Engineer: The surface this nanobody covers on bacterial uroporphyrin-III C-methyltransferase consists of loops rich in aromatic and basic side chains, bordered by helices.

The target sequence is: MFITKRVYEEPDKKDGIRVLVDRLWPRGLKKEEAGIDYWMKEIAPGNDLRKWFAHREERWEGFKSRYYEELKEKEELLKQLMDLGKGKKVTLLYAAKDEQRNNAQALLKVLKTK

The starting nanobody is: QVQLQESGGGLVQPGGSLRLSCAASGFTGEIARDSWVRQAPGEGREWVSDINWEDGDTFYADSVKGRFTIARDNVKNTLYLLMDSLKSDDTAVYYCARLTISGGILSTVGMHWGQGTQVTVSS

In silico complex, binder last:
């Protein structure tokens, strides 16, 4: 089972396995307080796509389309993430302020189609 | 053995400047981020500045913006903090910290700390 959660929110034991899916370590995040079990930075959007999107609302549909194409080339990463979630809850962590239009939400949609 | 060693601290008057250095040795893995963190007596740790290794992007706490500059020298494997316009509120032990990545697809992170260097801003 997969959910998303903003990485700056307080960790909860009910989060299960906590996986950071951003390419860069979140600014200002104290490692001791983050409670991150794994950092799967390679599943995140590539640097060019991340910088192009820059969380601009008008670019969200284009971002999703390009990210889904990137994920077609990352089936081994998706498989590892799916295996991690077998019989366990996995929380996908992200830093973006927009809780609806971020890379973790797009990734969650792909994981739910597997 | 991995090691981070700070130097360059000291006593300085308000308005003065210091350059802190952090020499790194023994690291063989991937580095995600280097940081300067300070702790005043009786206070918690404050992340003062960060530099991300992948793209060189920097962060500064509001309390030091415009006065402090983080820099790195990859040839010397040394991190710097250039501190200008120092105030008494900047008095603290300054630590360098290194966030490393280990493992393959499901990476884990390690946080490594130096021993600290004292900065005292007093007239």

Analyst: Structures and outcomes alike come from a prediction model, so real binding may differ. Numbering runs sequentially along each chain, with no antibody scheme.

Engineer: What does M111E, in the binder's CDR3, do?

Analyst: It is a predicted gain and becomes the parent sequence. Like methionine, glutamate lies against target K31, but it adds a complementary charge, which probably outweighs repulsion from nearby target E32.

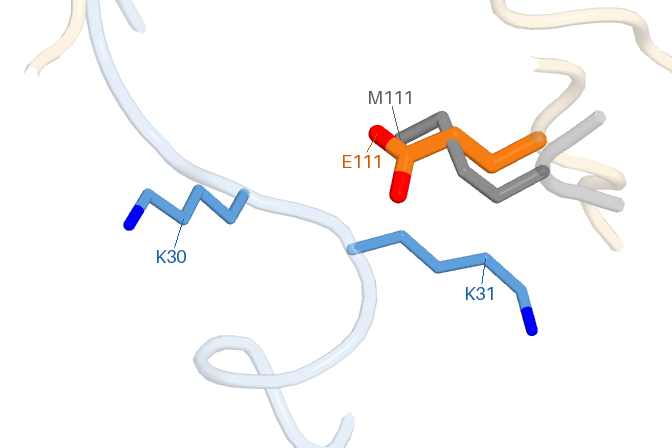
M111E beside target K30 and K31, with the old side chain gray, the new one orange and target residues blue. In every panel, a dashed line is a polar contact in that particular model; the discussion ignores those that don't recur across predictions.

Engineer: And I101L, in the same loop?

Analyst: Predicted binding is about the same, so isoleucine stays. Leucine keeps the contact with target W39 and reaches K41, without evident benefit.

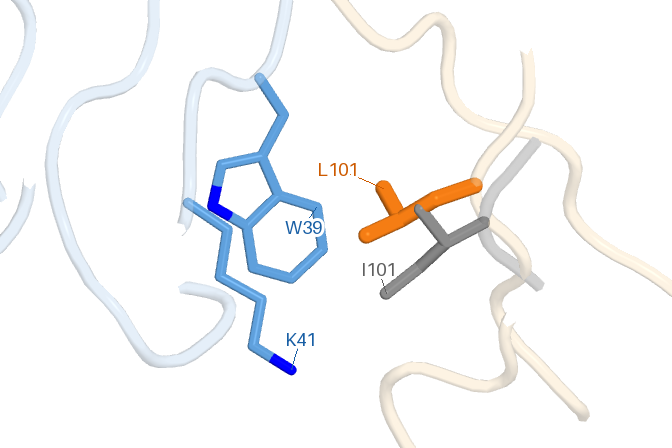
I101L with target W39 and K41.

Engineer: How does E111W fare?

Analyst: It is strongly disfavored by the calculation. Glutamate rests on target K31, whereas with tryptophan the binder cannot be placed reliably. Added bulk and lost charge are possible causes.

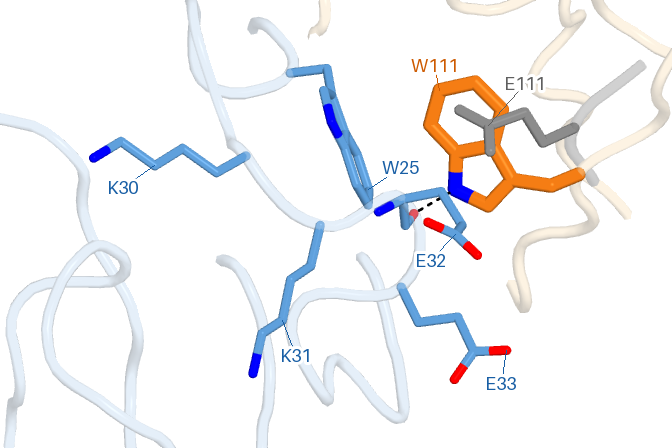
E111W with target W25 and K30 through E33.

Engineer: What about E111Q?

Analyst: That variant is predicted to bind more weakly. Glutamine is similar in size and still touches target K31, which suggests that the negative charge matters.

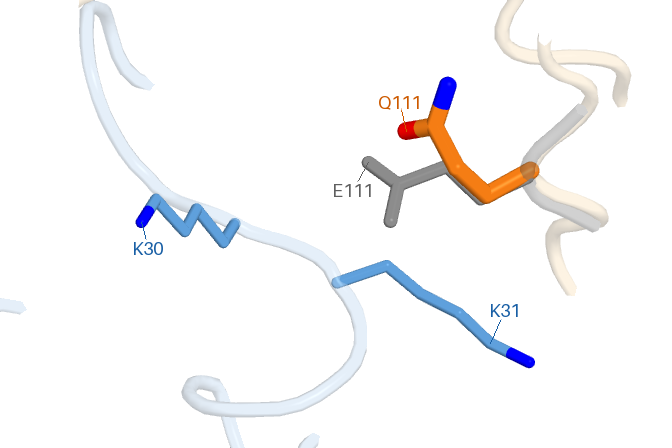
E111Q with target K30 and K31.

Engineer: What comes of G104K, in CDR3?

Analyst: The calculation favors it, and it joins the parent sequence. Neither residue contacts the target steadily. Nearby, binder S107 gains a contact with target W39 and binder I105 loses one with target M40, but these shifts don't clearly explain the gain.

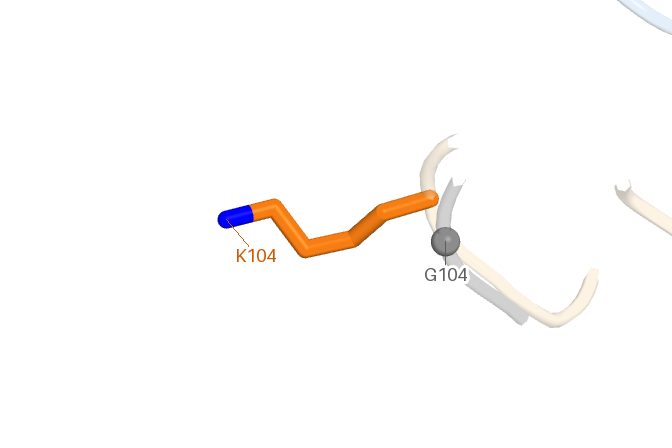
G104K, with no target residue close enough to draw.

Engineer: And the CDR3 substitution V109I?

Analyst: It is a predicted loss. Both side chains sit against target W25, K31 and W39, so the extra carbon may crowd a space that valine already fills.

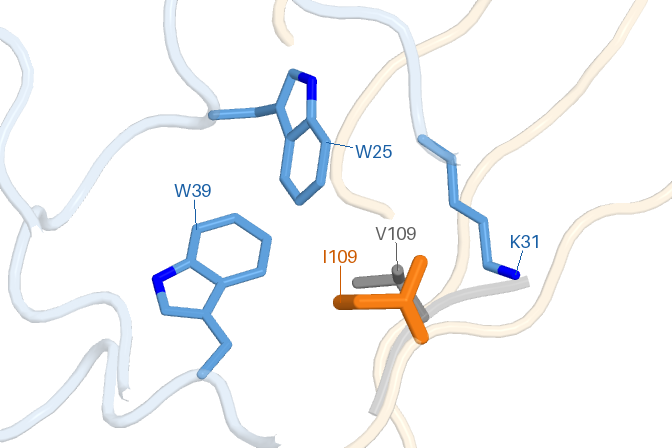
V109I with target W25, K31 and W39.

Engineer: What does G110E do next door?

Analyst: It is predicted to boost binding and is carried forward. Glycine only grazes target K31, and glutamate has no stable partner, although binder L99 now meets K31. A less flexible loop or attraction to the basic surface could contribute, but the contacts leave the cause open.

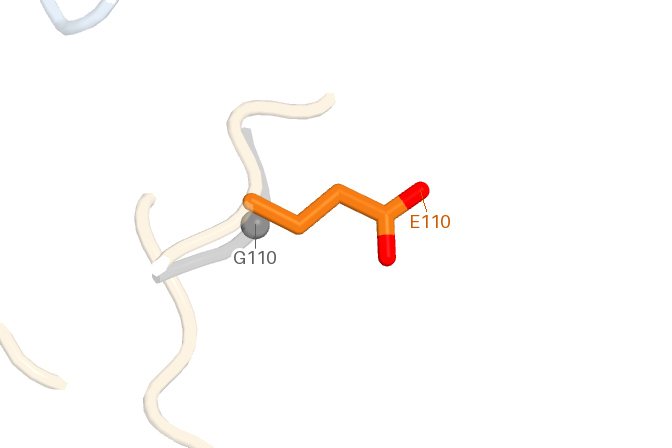
G110E, with no target residue near enough to show.

Engineer: How about E54L, in CDR2?

Analyst: The prediction hardly moves, and glutamate stays. Leucine gives up salt bridges to target R23 and K41 and a hydrogen bond to N47, while lying against R23 and L24. Nonpolar contact may compensate, or those polar bonds may be worth little in competition with water.

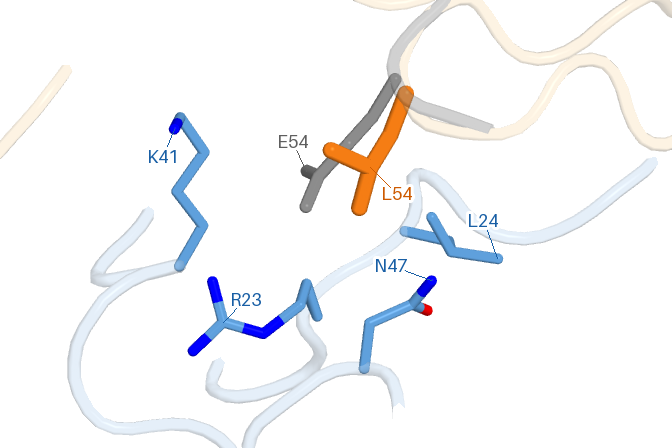
E54L with target R23, L24, K41 and N47.

Engineer: Back in CDR3, what happens with S107D?

Analyst: It brings a large predicted loss. Both residues touch target W39 and form a backbone-to-backbone hydrogen bond with it, so the contacts don't explain this. Perhaps holding a charge against that aromatic residue, partly away from water, is costly.

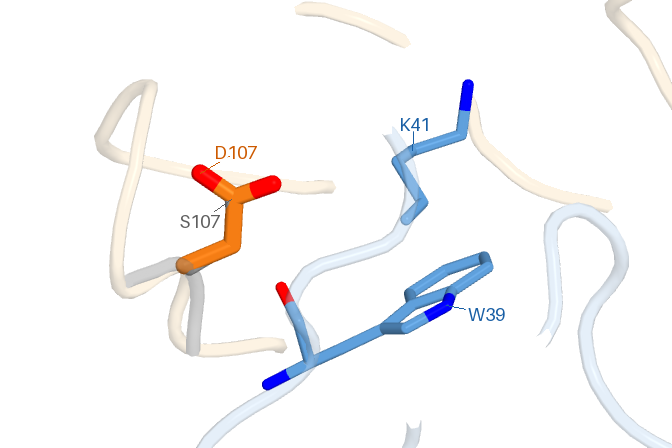
S107D with target W39 and K41.

Engineer: And the round with I101M?

Analyst: It makes no appreciable difference to the prediction and isn't kept. In this parent sequence isoleucine already touches target W39 and K41, as does methionine. The position seems to accept various medium-sized hydrophobic residues.

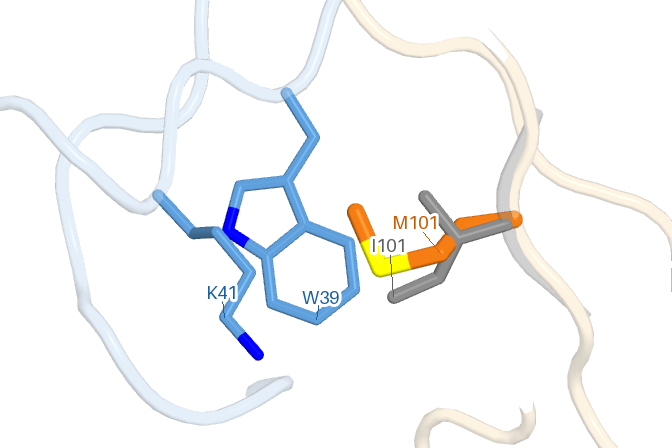
I101M with target W39 and K41.

Engineer: What is the result for L99W, in CDR3?

Analyst: The variant is predicted to bind far more weakly. Leucine spans target W25 and K31, while tryptophan keeps only W25. Binder E111 also loses a hydrogen bond it has by now formed with the target K31 backbone, suggesting that the large ring displaces its neighbors.

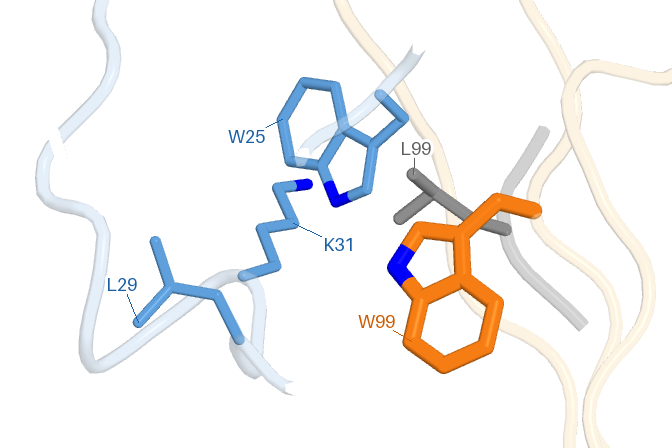
L99W with target W25, L29 and K31.

Engineer: How does I105Q, further along that loop, compare?

Analyst: It comes out level in the calculation, so isoleucine remains. Glutamine keeps the contacts with the target's helical L77 and Q80 and adds a hydrogen bond to Q80. A polar residue is apparently tolerated here.

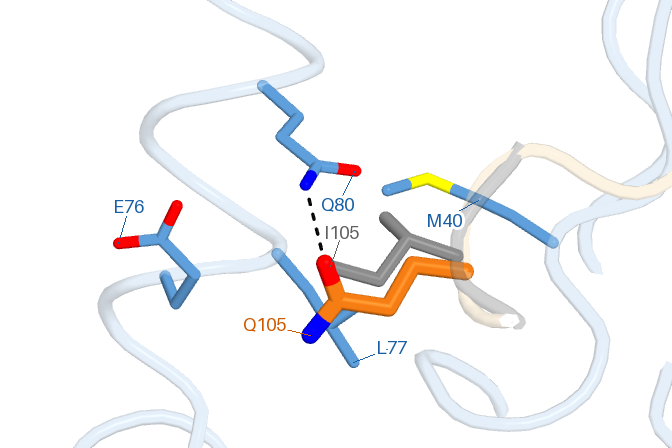
I105Q with target M40, E76, L77 and Q80.

Engineer: What does E111Q do in the current parent sequence?

Analyst: It is again predicted to diminish binding. Glutamate lies against target K31 and hydrogen-bonds to its backbone, whereas glutamine scarcely reaches it. Binder W47 and D50 also lose their hold on target G28, so the carboxylate may help seat this whole stretch.

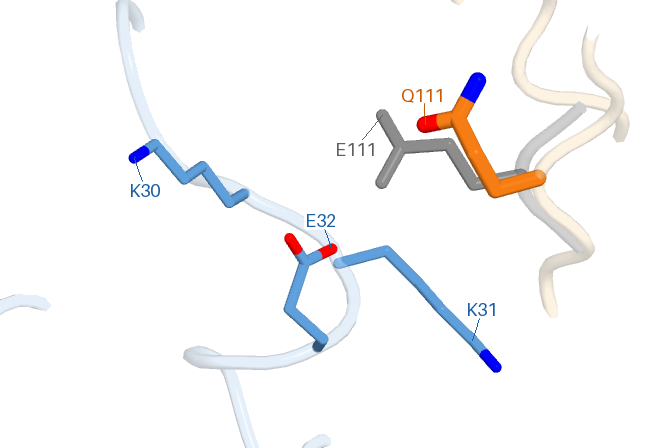
E111Q with target K30, K31 and E32.

Engineer: And F59Q, in CDR2?

Analyst: The calculation disfavors it. Phenylalanine rests against target R27, which glutamine only brushes, and the salt bridge from binder D55 to target R50 disappears. An aromatic face probably suits arginine's flat, charged group better.

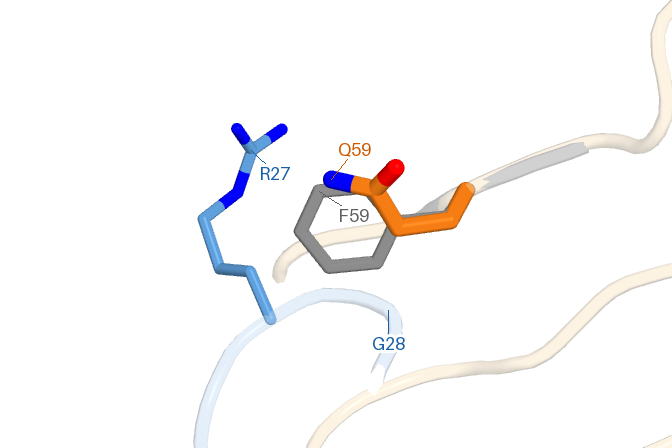
F59Q with target R27 and G28, the old binder laid onto the new pose.

Engineer: What about V109E?

Analyst: The predicted loss is large. Glutamate retains valine's contacts with target W25 and K31 but loses W39. Even with a lysine nearby, a site flanked by tryptophans seems to need a compact nonpolar residue.

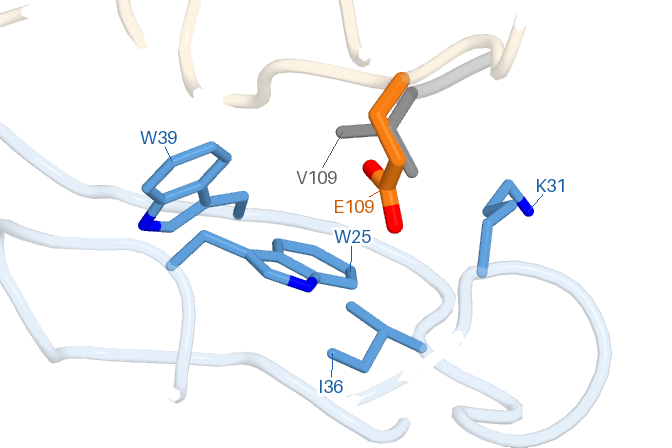
V109E with target W25, K31, I36 and W39.

Engineer: How does the CDR3 substitution L106D turn out?

Analyst: It is heavily disfavored by the calculation. Leucine nestles against target Y38, M40 and L84, while the aspartate variant has no dependable bound arrangement. A short, charged side chain is probably a poor match for that hydrophobic patch.

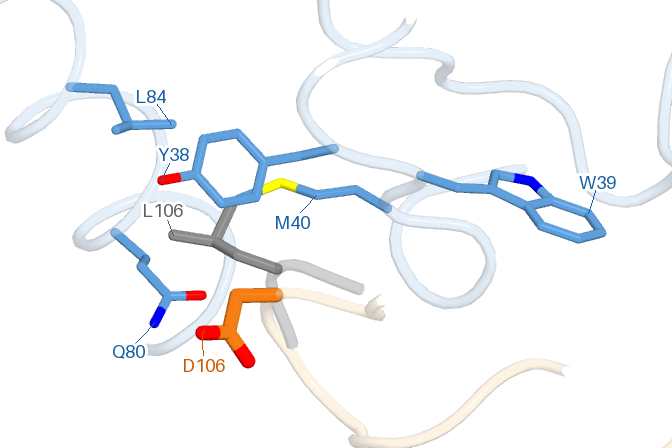
L106D with target Y38, W39, M40, Q80 and L84.

Engineer: And the round with D50I, in CDR2?

Analyst: It is predicted to diminish binding. Aspartate hydrogen-bonds to the backbone of target G28, which isoleucine's side chain cannot do, and it leans on target R27 instead. Binder E111 also loses its bond to the target K31 backbone, so these polar anchors may support each other.

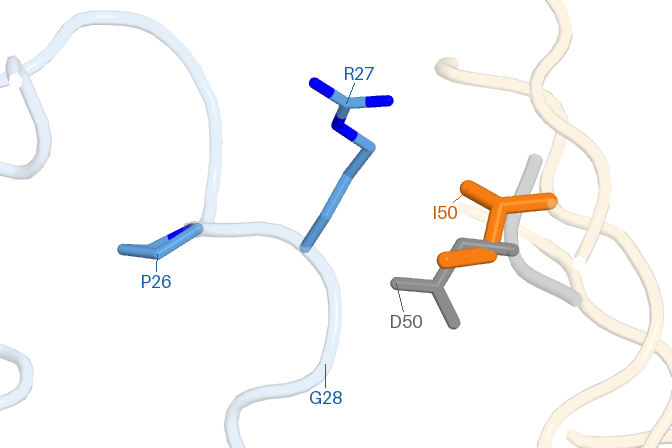
D50I with target P26, R27 and G28.

Engineer: Which design is best overall?

Analyst: The one carrying G104K/G110E/M111E, a large predicted gain over the start, with a confidently modelled interface.

Its sequence is: QVQLQESGGGLVQPGGSLRLSCAASGFTGEIARDSWVRQAPGEGREWVSDINWEDGDTFYADSVKGRFTIARDNVKNTLYLLMDSLKSDDTAVYYCARLTISGKILSTVEEHWGQGTQVTVSS

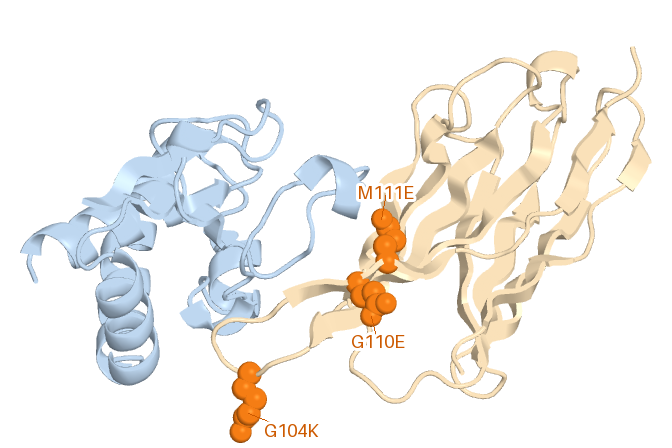
The final complex, with the target pale blue, the binder pale orange and the side chains of G104K/G110E/M111E as orange spheres.

Engineer: So what does this target want from a binder?

Analyst: The predictions favor a closely fitted, hydrophobic CDR3: leucine at 106 against target Y38, M40 and L84, valine at 109 against target W25 and W39, and leucine at 99 across target W25 and K31. Binder 107 pairs its backbone with target W39 and does better as a small, neutral serine than as aspartate.

Around that core, they favor glutamate at 111 for target K31, aspartate at 50 for the target G28 backbone, and an aromatic ring at 59 for target R27. Lysine at 104 and glutamate at 110 are preferred to glycine, though neither has a steady partner. Binder positions 54, 101 and 105 tolerate the substitutions tried.

The predictions argue against extra bulk at binder 99, 109 or 111, against removing the carboxylates at 50 or 111, and against acidic residues at 106, 107 or 109, however basic the surrounding surface is.